The target is a UPF0175 family protein. The site considered here lies toward its C-terminus, across several helices and a connecting loop, and mixes hydrophobic side chains with polar and charged ones.

Target sequence: METVVSCRLDKQVLEFLEKYSDELHTNRGKLLRELVNEGRKMIAIEMYKHGKASIGKAAAIAGMSLSEMMDLLANFGVKSNLDVEDFRESLMNTDKLID

Starting minibinder, 94 residues: MSKNEKYVEIAKEVLEEVFGEDASKMSKKEVYDKILEIAKKYGVEIDPNLPGNPISLLFLMLQVALVDNPEGFKKLYKENKDKFEKLFEFVKKQ

Predicted starting complex, target first:
């Protein structure tokens, strides 16, 4: 379900949205939504890199499938945030990790 | 082809081809190249010019397999414990 959010944008941000929405043959609202979605990907990557998110949580943050998130992390050269012992524990304690 | 079976099948093939009985005969480079080859067979490609490495890719794919198909991955682990131990020892050397 969509909702409306209002926020104040400074002049430079508005000028950016106007200029590049024209250049990209789109409108300011659509461009803003695309920029927010790209920002979600960057947040997901940072949280995954620092061990604050599993790959499943990172995918949810970015609004993408697990396969798409894996591709994103791999193509940005992001290393696995789990080591061998973490992964071994996950396999042995599956009931504890179902959430 | 199902997403759930794609990553489990990649993992299975890597275990068989790379971490089977002949694994000690492969150099580090040969292991990397084989992992990339197997992944590409299933449509998973990494730009070779990016700073990623195949071991990181393998662990990312294992994480996806575990989250997406936990029972299939758990079965694969139980059936291939020896090969998984070889994989884990190889990774520890990295």
């Amino acid at each position: 379900m969509e909702t409306v959010v209002s926020c104040r944008l400074d002049k430079q941000v508005l000028e950016f949205l106007e200029k590049y929405s024209d250049e990209l043959h789109t409108n300011r609202g659509k461009l803003l939504r695309e920029l927010v979605n790209e920002g979600r990907k960057m947040i997901a990557i940072e949280m995954y890199k620092h061990g604050k998110a599993s790959i499943g949580k990172a995918a949810a943050i970015a609004g993408m499938s697990l396969s798409e998130m894996m591709d994103l992390l791999a193509n940005f050269g992001v290393k696995s945030n789990l080591d061998v012992e973490d992964f071994r524990e996950s396999l042995m304690n599956t009931d504890k990790l179902i959430d | 082809m199902s997403k759930n079976e794609k990553y489990v099948e990649i993992a299975k093939e890597v275990l068989e081809e790379v971490f089977g009985e002949d694994a000690s005969k492969m150099s580090k480079k040969e292991v990397y190249d084989k992992i990339l080859e197997i992944a590409k067979k299933y449509g998973v490609e990494i730009d070779p010019n990016l700073p990623g490495n195949p071991i990181s890719l393998l662990f990312l794919m294992l994480q996806v397999a575990l989250v997406d198909n936990p029972e299939g991955f758990k079965k694969l682990y139980k059936e291939n414990k020896d090969k998984f131990e070889k994989l884990f020892e190889f990774v520890k050397k990295q």

Every structure and outcome described here was computed, not measured. Each candidate was made by mutating the running best, initially the starting binder, which had no reliable placement on the target.

Checked in silico, p.Met61Leu looked like a downgrade. It replaced a flexible side chain in binder helix 4 with a branched one, but neither version docked convincingly enough for contacts to explain the loss.

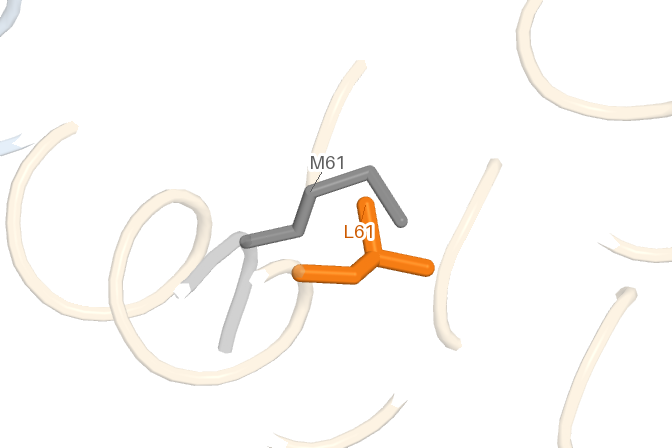
The p.Met61Leu site, old binder laid onto the new pose, with the old side chain gray, the new orange, and no target residue (otherwise blue) near enough to draw. Dashes in these pictures mark polar contacts in a single prediction; the discussion ignores those that don't recur across predictions.

Against the target, p.Leu50Phe/p.Gln63Leu/p.Val64Leu was predicted to perform worse than the running best. The binder gained an aromatic ring in a loop and lost a hydrogen-bonding amide from helix 4. The extra hydrophobic bulk did not settle its placement.

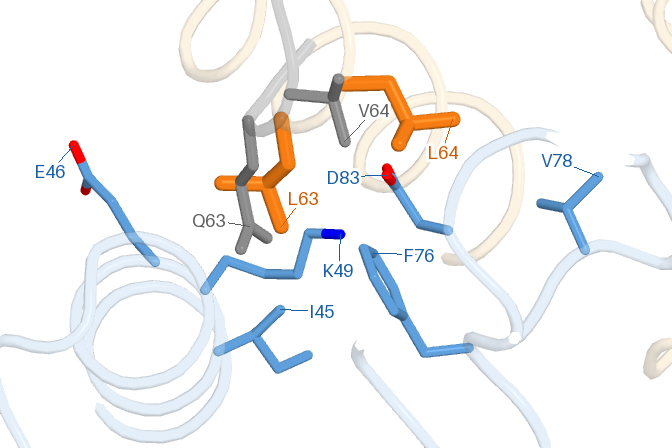
Mutations p.Gln63Leu/p.Val64Leu, old binder laid onto the new pose, near target Ile45, Phe76 and Val78.

Against the running best, p.Phe59Ile/p.Phe88Ile lost on predicted affinity. Flat rings in binder helices 4 and 6 became smaller, beta-branched side chains. Lost packing surface may have mattered, though the pose remained uncertain.

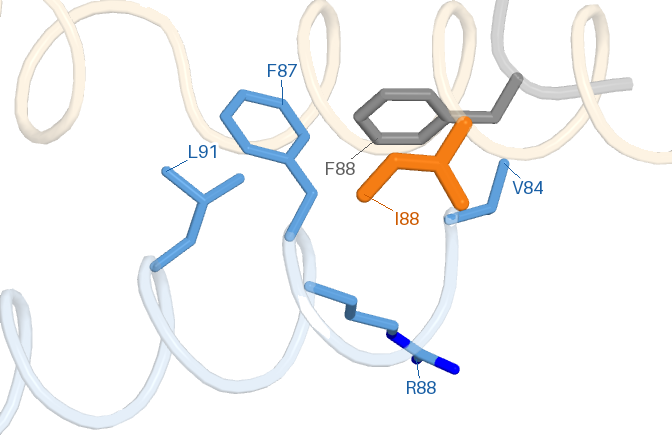
Mutation p.Phe88Ile with target Val84, Phe87, Arg88 and Leu91.

Candidate p.Leu50Ala/p.Leu58Ala/p.Phe88Ile, versus the running best, was modelled as weaker. All three mutations trimmed hydrophobic side chains, which could have loosened either the binder's core or an interface. No dependable complex distinguished these possibilities.

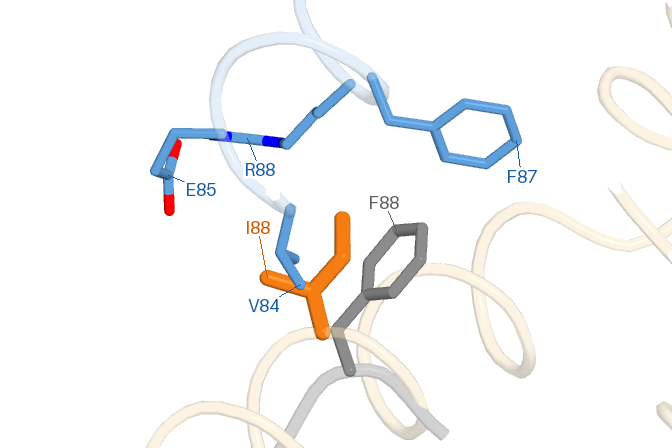
Mutation p.Phe88Ile beside target Val84, Glu85, Phe87 and Arg88.

The set p.Ser56Ala/p.Phe88Leu underperformed the running best in prediction. Binder helix 4 gave up a hydroxyl and helix 6 an aromatic ring, with the binding geometry still unresolved.

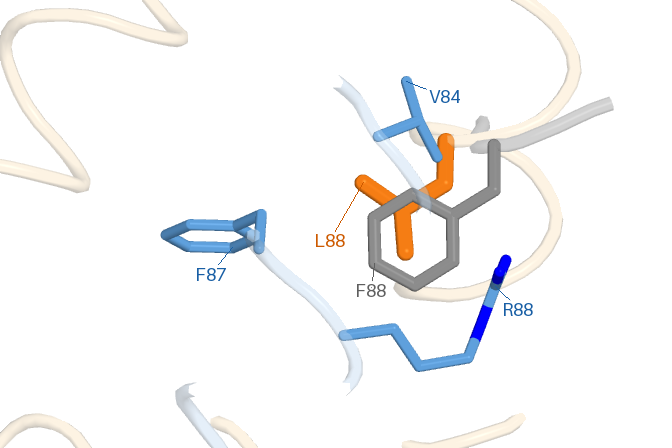
Mutation p.Phe88Leu with target Val84, Phe87 and Arg88.

Predicted binding by p.Val44Thr/p.Tyr77His resembled that of the running best. A binder loop valine became its polar look-alike, and helix 5 received a smaller ring. No contacts could be assigned, and the pair was not kept.

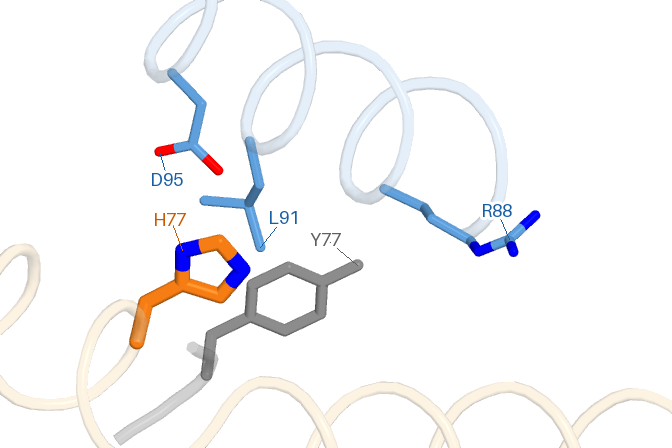
Mutation p.Tyr77His near target Arg88, Leu91 and Asp95.

In silico, p.Phe59Leu/p.Leu62Met/p.Val67Arg looked like a step down. Binder helix 4 had two hydrophobic side chains reshaped and a third replaced by a long, positive one. Without a trustworthy pose, the cause stayed open.

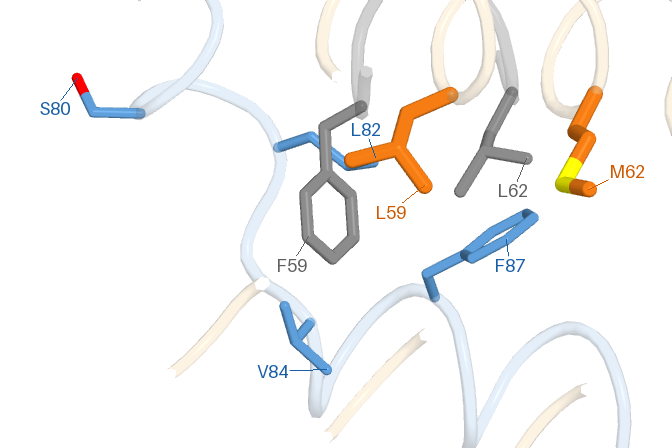
Mutations p.Phe59Leu/p.Leu62Met with target Ser80, Leu82, Val84 and Phe87.

The p.Val67Glu/p.Asp68Asn/p.Phe88Leu form was computed to perform worse than the running best. It shifted a negative charge one position along binder helix 4, at the cost of a valine, and removed a ring from helix 6. Its placement also remained unclear.

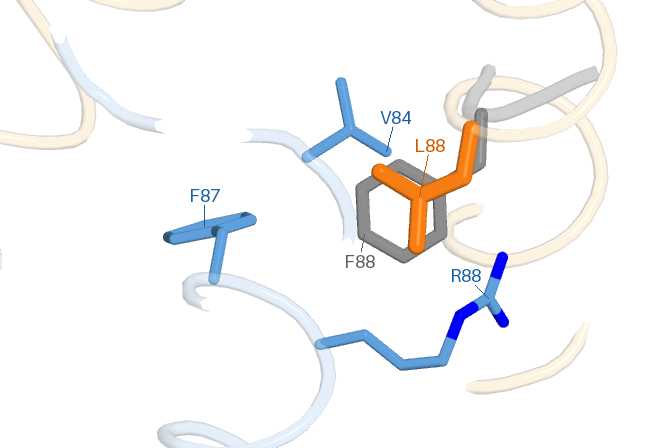
Mutation p.Phe88Leu beside target Val84, Phe87 and Arg88.

Against the running best, p.Ile46His/p.Met61Trp/p.Tyr77Ile lost on modelled affinity. A binder loop became more polar, helix 4 gained a bulky indole, and helix 5 lost a phenol ring. There were no reliable contacts to interpret.

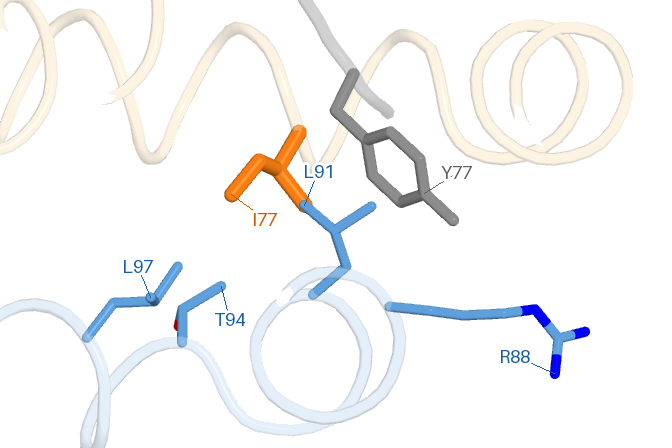
Mutation p.Tyr77Ile with target Arg88, Leu91, Thr94 and Leu97.

Candidate p.Ser56Asn/p.Lys74Gln, versus the running best, was predicted to be stronger, and a well-defined complex appeared. Binder Asn56, in helix 4, hydrogen-bonded to the backbone of target Val78 and Ser80 and rested against Lys79. Binder Gln74, in helix 5, met target Thr94. An amide reaches farther than serine's hydroxyl and can both donate and accept hydrogen bonds, which plausibly suited the exposed loop backbone. Neither mutation was tested alone, and both entered the new running best.

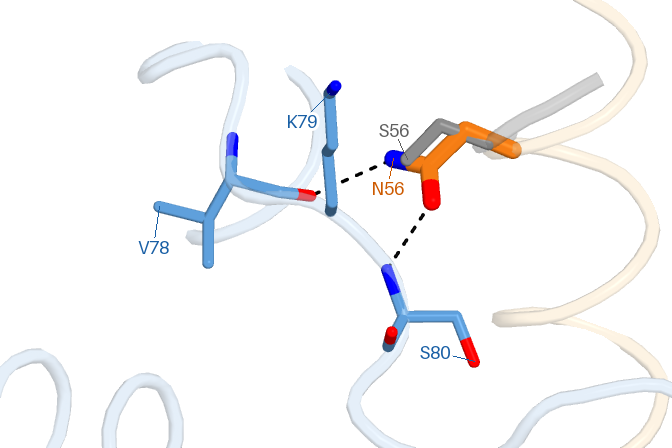
Mutation p.Ser56Asn with target Val78, Lys79 and Ser80.

The set p.Leu50Lys/p.Val67Ala was predicted to underperform the running best. Binder Leu50 had leaned on target Asn75, and binder Val67 on target Leu66. Adding charge at the first spot or shrinking the hydrophobic cover at the second may explain why the pose became uncertain.

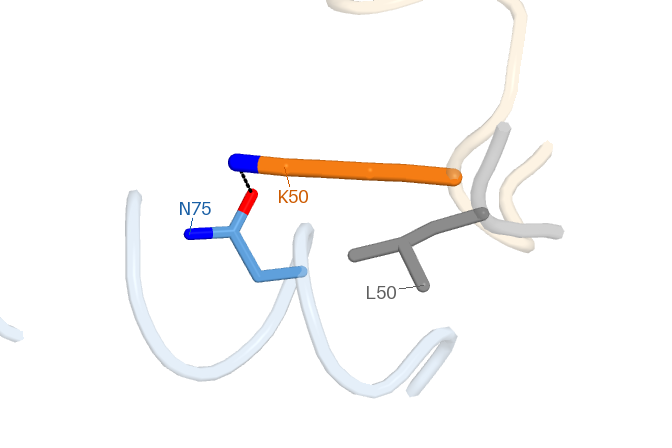
Mutation p.Leu50Lys beside target Asn75.

Computed binding by p.Ile46Leu/p.Met61Trp trailed that of the running best. Binder Ile46 had touched target Ala74, and binder Met61 had lain against target Met70, but the candidate no longer docked clearly. Tryptophan may have fitted less well than pliable methionine, although the altered branching in the loop could also have contributed.

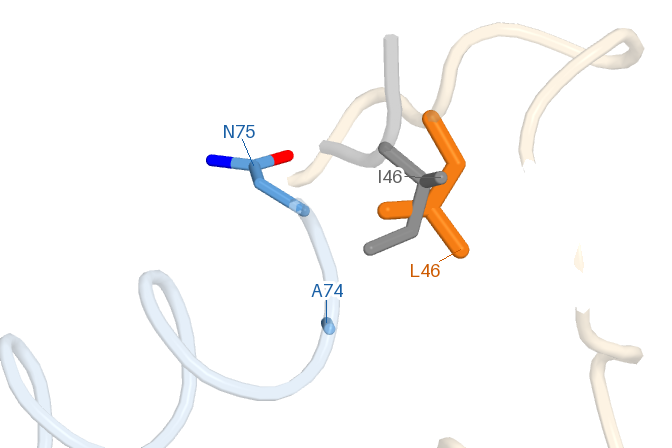
Mutation p.Ile46Leu with target Ala74 and Asn75.

Checked computationally, p.Lys6Tyr/p.Tyr7Pro/p.Asn56Tyr looked like a large downgrade, and the defined pose disappeared. Binder Lys6 had only grazed target Ser67, whereas binder Tyr7 had hydrogen-bonded to it and contacted target Met70. Proline lacks that hydroxyl and ring and could have distorted helix 1. Tyrosine at binder position 56 may also have been too large to sit against the target loop.

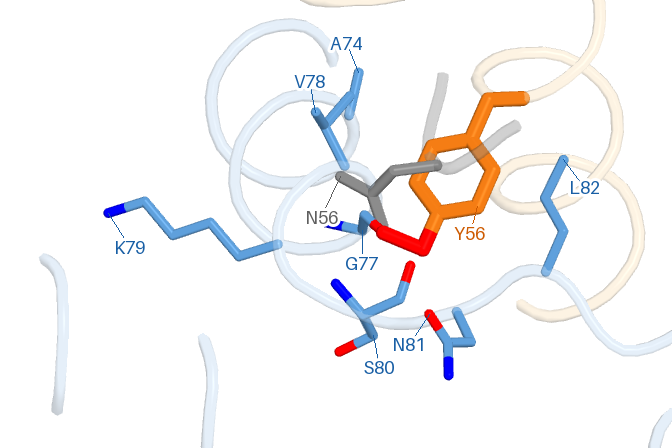
Mutation p.Asn56Tyr with target Ala74 and Gly77 through Leu82.

Against the target, p.Asn56Asp performed on a par with the running best in prediction and was not adopted. Binder Asp56 lost the backbone hydrogen bonds but stayed against target Lys79, whose positive charge may have suited it. Elsewhere, binder Leu57 met target Met70, binder Leu66 met target Ser90, and binder Leu60 left target Ala74. The hydrogen bonds therefore seemed replaceable when the side chain kept its size and shape.

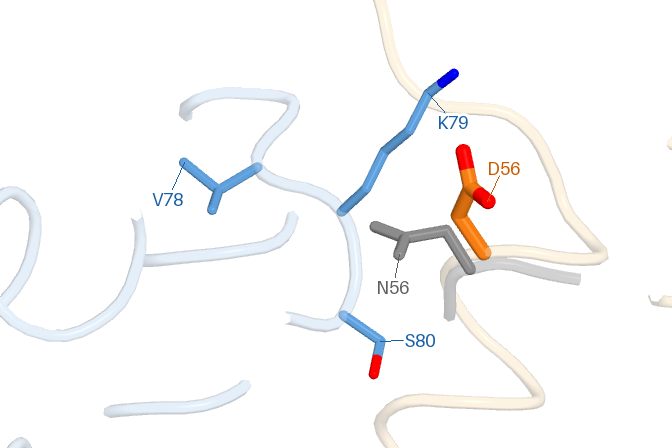
Mutation p.Asn56Asp with target Val78, Lys79 and Ser80.

Against the running best, p.Pro51Ser won on predicted affinity and was carried forward. Binder Pro51 had brushed target Ala74 and Gly77, while the serine made no lasting target contact. Farther away, binder Lys78 gained a salt bridge to target Asp95, and binder Phe88 lost contact with target Phe87. The benefit was probably indirect, perhaps because removing proline's rigid ring let the binder loop relax.

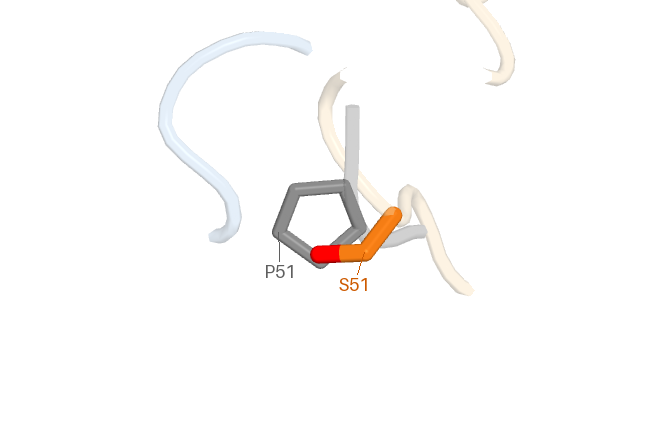
Mutation p.Pro51Ser, with no target residue close enough to draw.

Candidate p.Leu50Val, versus the running best, was modelled as equivalent and was set aside. The binder's leucine had by now only skimmed target Asn75 and Gly77. Valine sat more firmly against Asn75, but the salt bridge from binder Lys78 to target Asp95 disappeared, so the changes may have cancelled.

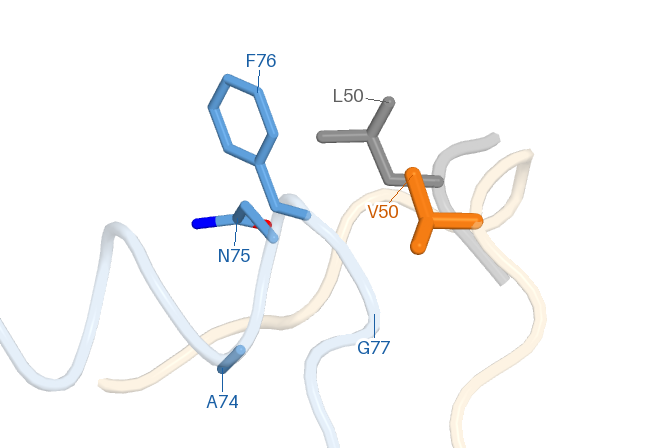
Mutation p.Leu50Val near target Ala74, Asn75, Phe76 and Gly77.

Mutation p.Phe84His underperformed the running best by a wide predicted margin. Binder Phe84, in helix 6, had held no consistent target contact, so direct interactions did not explain the loss of a reliable pose. A smaller, more polar ring may have disturbed the packing that positioned the binder's helices.

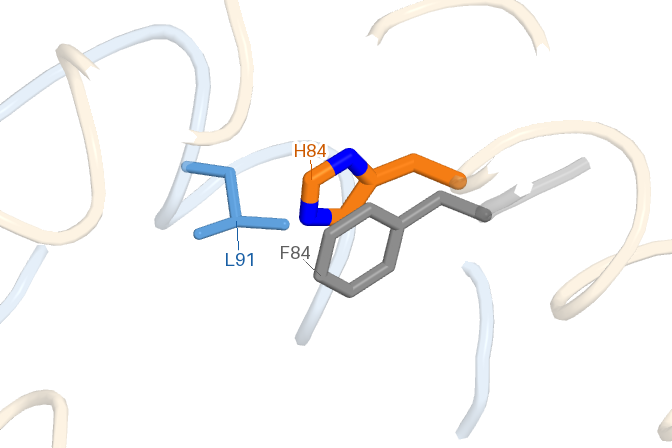
Mutation p.Phe84His beside target Leu91.

Predicted binding by p.Leu50Val/p.Phe59Leu/p.Phe73Met far surpassed that of the running best, and all three mutations were kept. Binder Val50 nestled against target Asn75 and Phe76. Where binder Phe59 had spread across target Ser80, Asp83, Val84 and Phe87, the smaller leucine sat against Ser80 and Leu82. Binder Met73 preserved its predecessor's contact with target Leu91.

Nearby, binder Gln63 exchanged contact with target Phe87 for a hydrogen bond to Asn81, while binder Gln74 bonded to the backbone of target Ser90 and touched Leu91. Binder Lys78 lost its salt bridge, and binder Val91 left target Val84. Replacing two rigid rings may have let helices 4 and 5 seat better. Yet p.Leu50Val alone had been neutral, and p.Phe59Leu had appeared in a losing set, so the credit belonged to the combination.

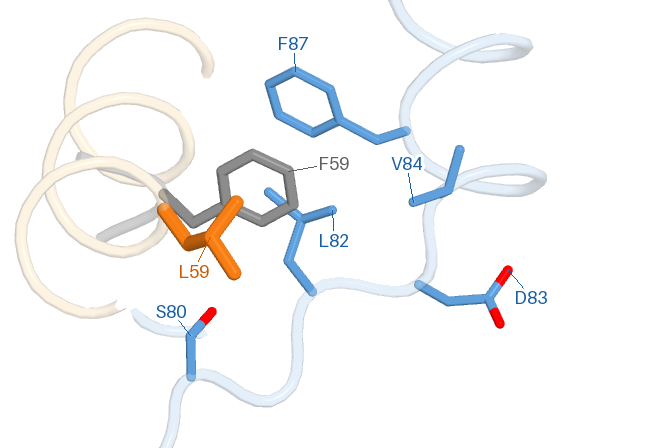
Mutation p.Phe59Leu with target Ser80, Leu82, Asp83, Val84 and Phe87.

The overall best design carried p.Leu50Val/p.Pro51Ser/p.Ser56Asn/p.Phe59Leu/p.Phe73Met/p.Lys74Gln. It was predicted to be far better than the start, with a confidently modelled interface.

Final sequence: MSKNEKYVEIAKEVLEEVFGEDASKMSKKEVYDKILEIAKKYGVEIDPNVSGNPINLLLLMLQVALVDNPEGMQKLYKENKDKFEKLFEFVKKQ

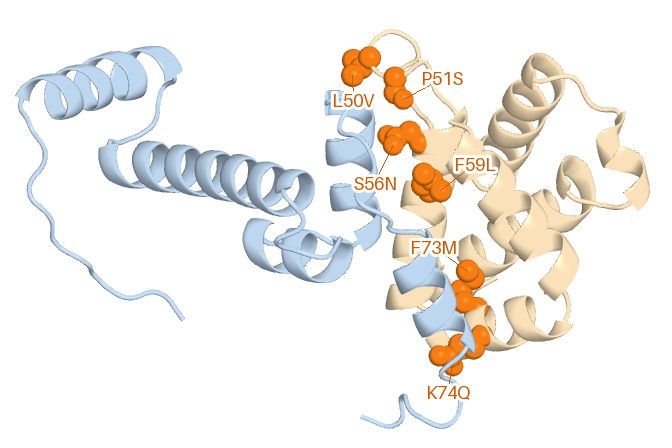
The whole final complex, target pale blue and binder pale orange, with side chains that differ from the start as orange spheres.

For this target, the predictions favored a largely aliphatic face on binder helix 4. Its Leu60, Met61, Val64 and Val67 together covered target Ile55, Leu66, Met70 and Leu73. Binder Leu59 met target Leu82, and binder Leu62 and Leu66 lay against target Phe87. A second hydrophobic cluster, binder Met73, Tyr77, Phe84 and Phe88, gathered around target Leu91.

The favored design met the target's polar groups with amides: binder Asn56 at the loop backbone, binder Gln63 at target Tyr48, Ser80 and Asn81, and binder Gln74 at target Ser90. Aspartate also served at binder position 56. At the edges, binder Tyr7 hydrogen-bonded to target Ser67, while binder Glu85 and Lys92 formed salt bridges with target Arg88 and Glu85, respectively. In the binder loop, serine was preferred to proline at position 51, and either valine or leucine suited position 50.

The clearest change to avoid was histidine at binder position 84. The predictions also disfavored replacing binder Met61 and, on evidence from combined mutations only, removing the Phe88 ring, charging or shrinking Val67, or introducing proline at position 7 or tyrosine at position 56.